# Mutations at a nanobody interface with the toxin RelE

The nanobody covers a surface of the addiction module toxin RelE formed mainly by the N-terminal strand and the helices that follow it. This surface mixes exposed backbone, hydrophobic side chains and charges of both signs. All structures and outcomes here are predictions from a model, and none has been checked by experiment.

Target sequence: MYTVDYTRQALKTHSKLPRNIALQIREKMADITEDPYAQHGNVTKLQNRAGYGLRVGDWRVIYNIDRGKTIIIVIKIGTRGEVYR

Starting nanobody: EVQLVESGGGVVQPGGSLRLSCAASGFTFSRSFMEWVRQAPGKGPEWVSSINHDGSTKLYADSVKGRFTISRDNSKNTLYLQMNSLRPEDTALYYCARGINFRNLSEYQLFVYSSQGTLVTVSS

Residues are numbered sequentially along each chain, with no antibody scheme, and belong to the nanobody unless marked as the target's. Each variant is made from the running best and compared with it.

## Variant 1: F102Y

F102Y adds a hydroxyl to a ring that rests against target Y6. Computed binding is essentially unchanged, and the starting design remains the running best. The tyrosine keeps the same contact, and its hydroxyl appears to find no partner.

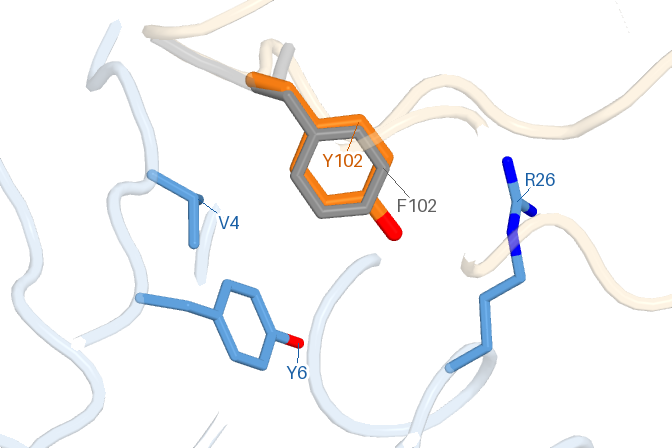
F102Y beside target V4, Y6 and R26, with the old side chain in gray, the new one in orange and target residues in blue. In every panel, a dashed line is a polar contact in that particular model; some don't hold up in repeat predictions, and the text doesn't count them.

## Variant 2: E107Y

E107Y replaces a glutamate that lies against target D5, Y6 and L11 and hydrogen-bonds to the backbone of target Y6. The variant is superior by the score and becomes the running best.

Y107 covers the same three residues and hydrogen-bonds to target D5. The gain probably comes from replacing repulsion between two carboxylates with a favorable polar contact. Elsewhere, target E34 loses its salt bridge to R98 and gains a hydrogen bond to the F33 backbone.

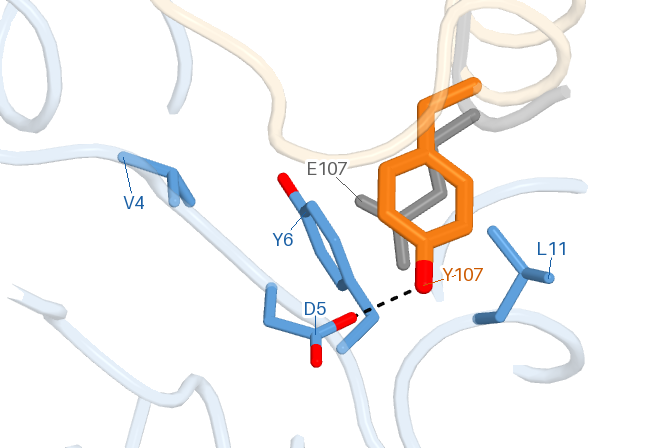
E107Y with target V4, D5, Y6 and L11.

## Variant 3: F33Y

F33Y alters a residue that contacts target M1 and bonds through its backbone to target E34. The score barely moves, so F33 stays. Y33 still meets target M1, while target E34 pairs with S32 and R98 instead, and L110 leaves target Y6. These shifts seem to balance out.

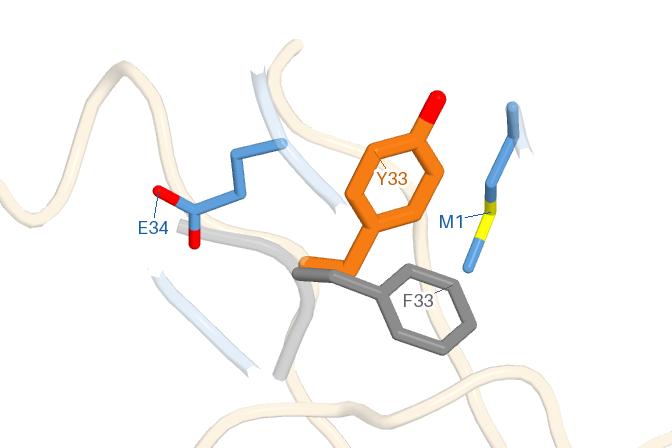
F33Y with target M1 and E34.

## Variant 4: R98V and L110S

R98V replaces an arginine that forms a salt bridge with target D31, touches target A30 and makes a backbone hydrogen bond to target R26. L110S replaces a leucine seated among target Y6, L11, H14 and S15.

Computed binding goes down sharply, and the pair is dropped. The model cannot place this variant reliably. Losing either a charge pair or hydrophobic packing could be responsible, and the two effects cannot be separated here.

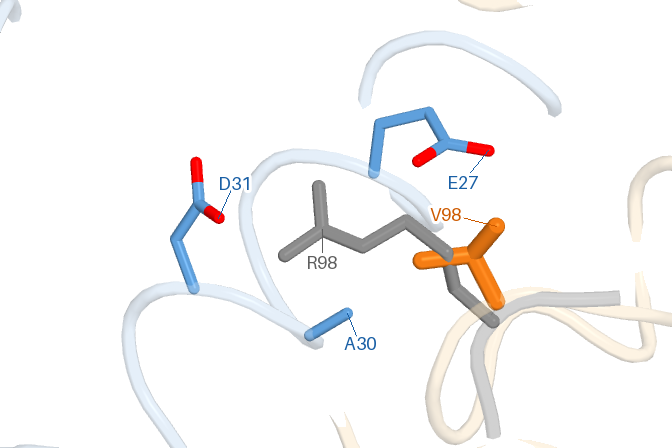
R98V, superimposed on the earlier design's pose, with target E27, A30 and D31.

## Variant 5: F102H and Q109S

F102H changes a ring that now contacts target V4 and Y6, while Q109S shortens a side chain that only grazes target L11. This variant is inferior by the score and is not kept.

H102 retains only target Y6, and S109 has no lasting contact. The salt bridge from E35 to target R26 disappears, as do the contacts of Y107 with target D5. New contacts with target M1, R26 and M29 do not appear to compensate. The smaller, more polar ring may fill the site less well, although neither mutation is tested alone.

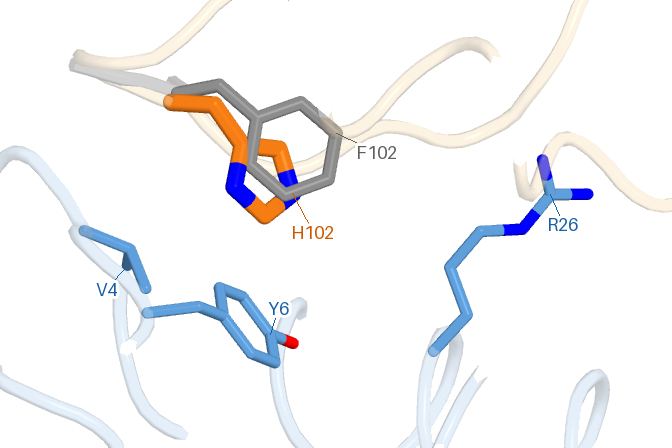
F102H with target V4, Y6 and R26.

## Variant 6: R98Y

R98Y puts a neutral ring in place of the arginine that engages target R26, A30 and D31. By the score it is far inferior, and R98 stays. No dependable binding geometry emerges, plausibly because tyrosine cannot supply the positive charge that pairs with target D31.

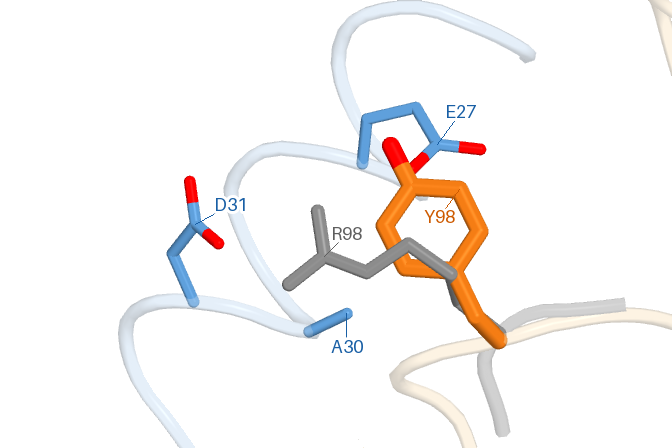
R98Y, overlaid on the earlier design's pose, with target E27, A30 and D31.

## Variant 7: Y107R and F111W

Y107R puts a positive charge where tyrosine contacts target D5, Y6 and L11, and F111W enlarges the ring lying against target R26. Computed binding goes down, and neither mutation is carried forward. The placement is too uncertain to assign contacts. Arginine might lose the tyrosine's packing, or tryptophan might crowd its site.

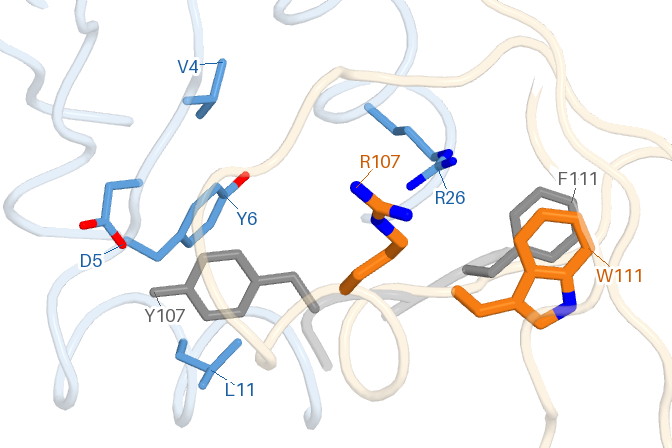
Y107R and F111W with target V4, D5, Y6, L11 and R26.

## Variant 8: F102Y

F102Y is now made in the design carrying Y107, where F102 touches target V4 and Y6. Computed binding goes up substantially, making this the running best.

Y102 keeps both contacts and adds a hydrogen bond to target R26. Target E34 exchanges the F33 backbone for S32 and R98, and V112 leaves target A22. Since the same mutation is neutral alongside E107, Y107 may settle the loop in a position where the new hydroxyl is useful.

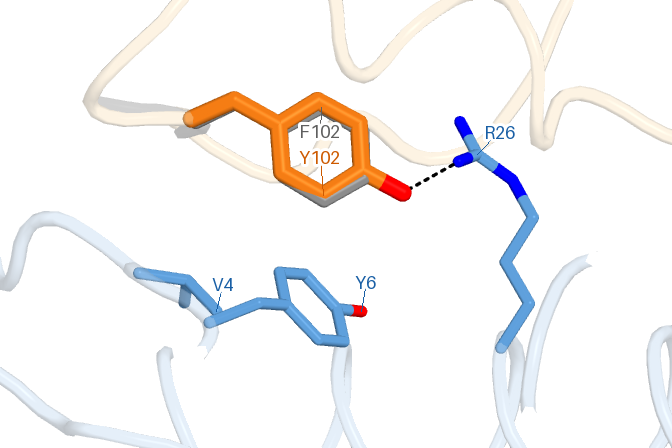
F102Y with target V4, Y6 and R26.

## Variant 9: S32A and Y107V

S32A removes a hydroxyl that bonds to target E34, and Y107V puts a small branched side chain in place of the ring spanning target D5, Y6 and L11. The result is far inferior by the score and is set aside.

A32 only brushes target E34, and V107 reaches just target L11, although I100 gains contact with target M29. Two lost hydrogen bonds and reduced packing probably explain the decline, but each mutation's share is unknown.

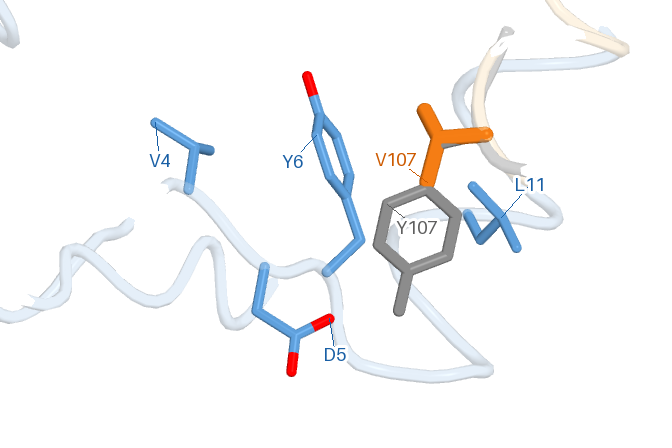
Y107V with target V4, D5, Y6 and L11.

## Variant 10: Y107D

Y107D substitutes a short acid for the tyrosine that bonds to target D5 and covers target Y6 and L11. Computed binding goes down steeply, so Y107 stays.

D107 scarcely reaches target Y6 and L11. Y102 also loses target V4 and R26, and L110 loses target S15, while N101 gains a bond to the backbone of target Y2. Lost packing and a negative charge near target D5 likely disturb the wider loop.

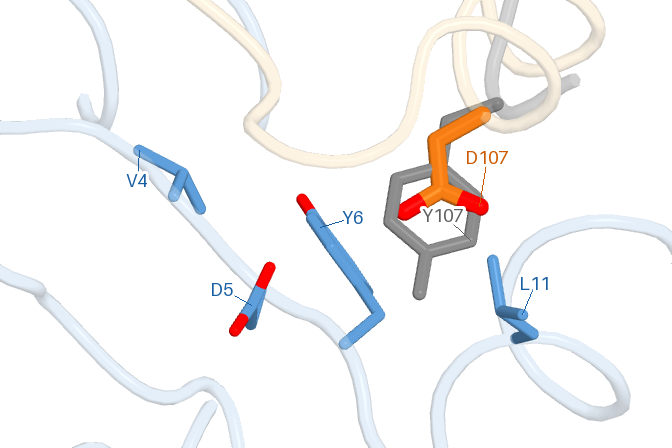
Y107D with target V4, D5, Y6 and L11.

## Variant 11: F33Y

F33Y is made with Y102 and Y107 in place, again at a ring that touches target M1. The variant is about level by the score, and the running best stands. Y33 makes the same contact. The hydrogen bond from Y102 to target R26 disappears without evident cost, which suggests that this bond alone does not explain the benefit of Y102.

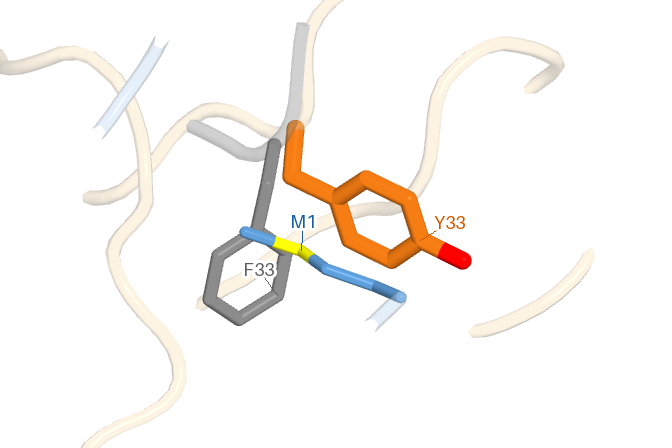
F33Y with target M1.

## Variant 12: R98Y

R98Y now replaces an arginine that pairs with both target D31 and E34, besides contacting target R26 and A30. Computed binding goes far down, and the mutation is rejected. Again the model finds no reliable pose, so the tyrosines at 102 and 107 apparently cannot make up for this arginine.

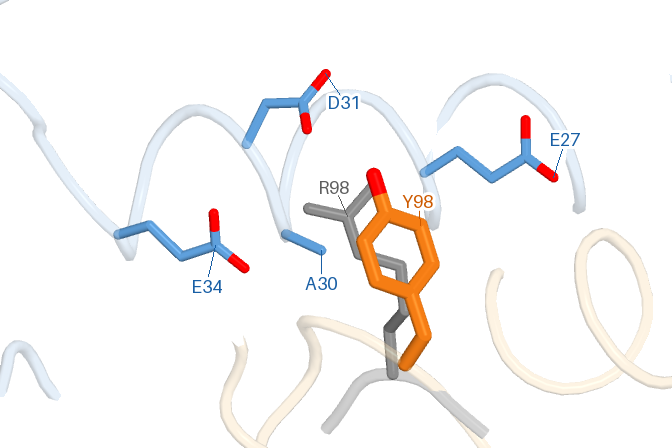
R98Y, superimposed on the earlier design's pose, with target E27, A30, D31 and E34.

## Variant 13: Y102L

Y102L puts an aliphatic side chain where tyrosine contacts target V4 and Y6 and bonds to target R26. The variant is markedly inferior by the score and is dropped. Leucine keeps only target V4, suggesting that hydrophobicity is insufficient without the reach and flat face of the ring.

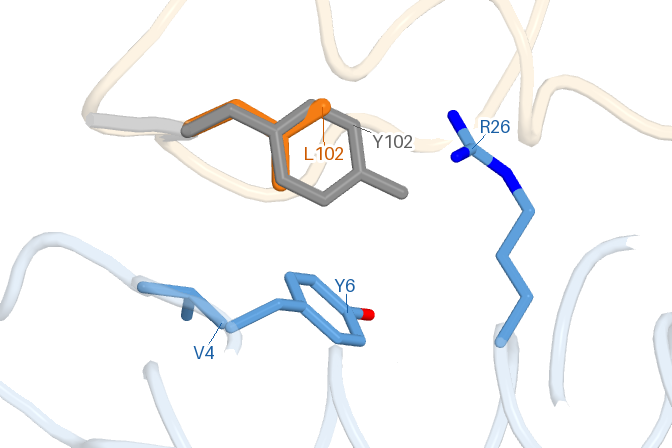
Y102L with target V4, Y6 and R26.

## Variant 14: F111A

F111A trims the side chain lying against target R26 to a methyl group. Computed binding goes down by a wide margin, and F111 is retained. The variant has no well-defined placement. Aromatic rings often lie favorably along arginine side chains, and this one may also support the nanobody's own loop.

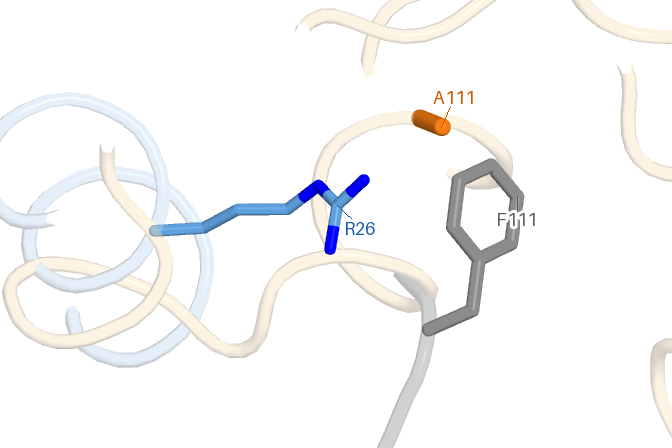
F111A, overlaid on the earlier design's pose, with target R26.

## Variant 15: Y102R

Y102R introduces a flexible cation in place of the tyrosine that meets target V4, Y6 and R26. It proves far inferior by the score, and Y102 stays.

R102 merely grazes target T3. N104 gains a hydrogen bond to target D5, but S32, F33 and I100 lose their contacts with target E34, M1 and R26, respectively. A positive charge is probably ill suited to a partly hydrophobic site beside target R26.

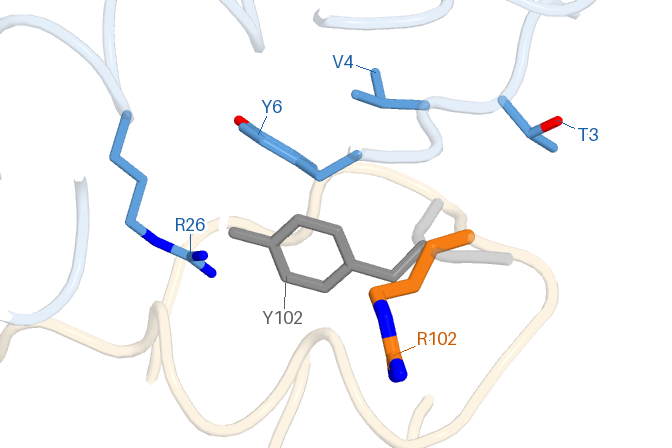
Y102R with target T3, V4, Y6 and R26.

## Variant 16: Q109R and L110I

Q109R changes a glutamine with no persistent target contact, and L110I shifts the branch point of a side chain touching target L11, H14 and S15. Computed binding goes up, and both mutations enter the running best.

R109 rests on target L11, and I110 adds target Y6 to the leucine's contacts. V112 regains target A22 while leaving target R19. Fuller packing around target Y6 and L11 is a plausible cause, though neither mutation can be credited alone.

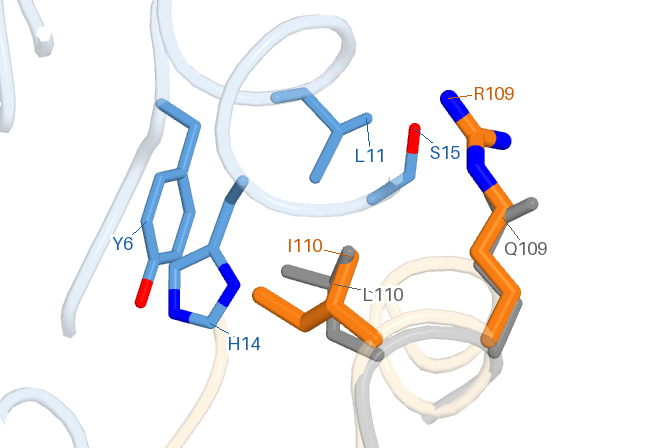
Q109R and L110I with target Y6, L11, H14 and S15.

## Variant 17: R98G

R98G removes the side chain from the residue that contacts target R26 and A30 and pairs with target D31 and E34. The variant is greatly inferior by the score and is not kept. Its position on the target is unresolved. As with valine and tyrosine, the missing charge is a likely cause, and glycine may also loosen the base of the loop.

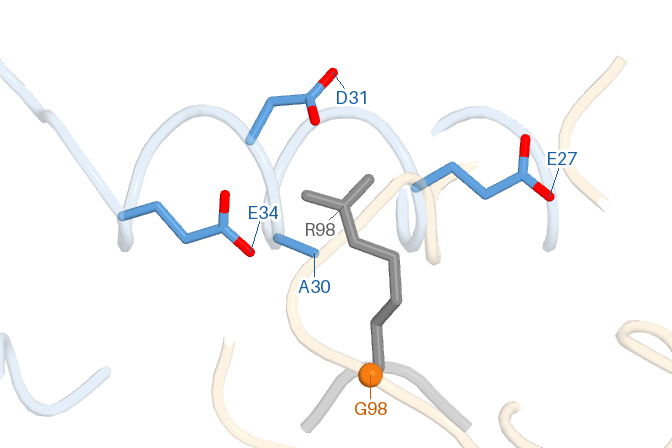
R98G, superimposed on the earlier design's pose, with target E27, A30, D31 and E34.

## The final design

The overall best is variant 16, which carries F102Y, E107Y, Q109R and L110I. It is far superior to the starting design by the score, and its interface is predicted with confidence.

Final sequence: EVQLVESGGGVVQPGGSLRLSCAASGFTFSRSFMEWVRQAPGKGPEWVSSINHDGSTKLYADSVKGRFTISRDNSKNTLYLQMNSLRPEDTALYYCARGINYRNLSYYRIFVYSSQGTLVTVSS

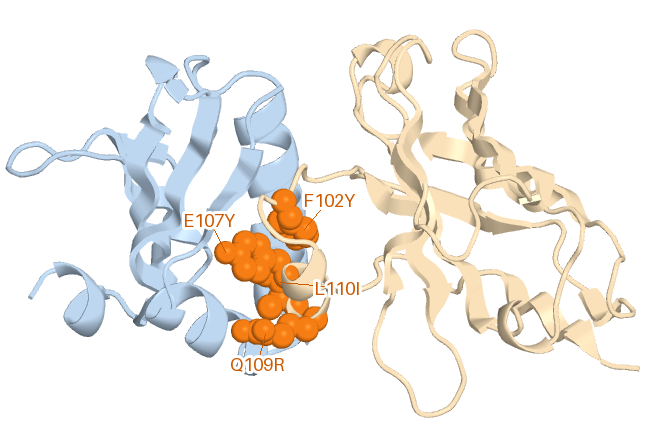
The final complex, with the target in pale blue, the nanobody in pale orange and side chains that differ from the start as orange spheres.

## What the predictions favor against RelE

The modelled interface rests mainly on nanobody residues 98 to 114. Along the target's first strand, the predictions favor backbone pairing of N101 and R103 with target V4, and a salt bridge from R103 to target D5. They also favor tyrosine at both 102 and 107, where the rings contact target Y6 and the hydroxyls reach target R26 and D5, respectively. The benefit of Y102 appears only once Y107 is present.

On the helices, the predictions favor arginine at 98 facing target D31 and E34, and phenylalanine at 111 against target R26, which also pairs with nanobody E35. Around target L11, they favor a long side chain at 109 together with a branched hydrophobic one at 110, here arginine and isoleucine. Position 33 accepts phenylalanine or tyrosine about equally.

The changes to avoid, by these predictions, are removing the arginine at 98, placing an acid at 107 near target D5, putting leucine or arginine at 102, and stripping the ring from 111.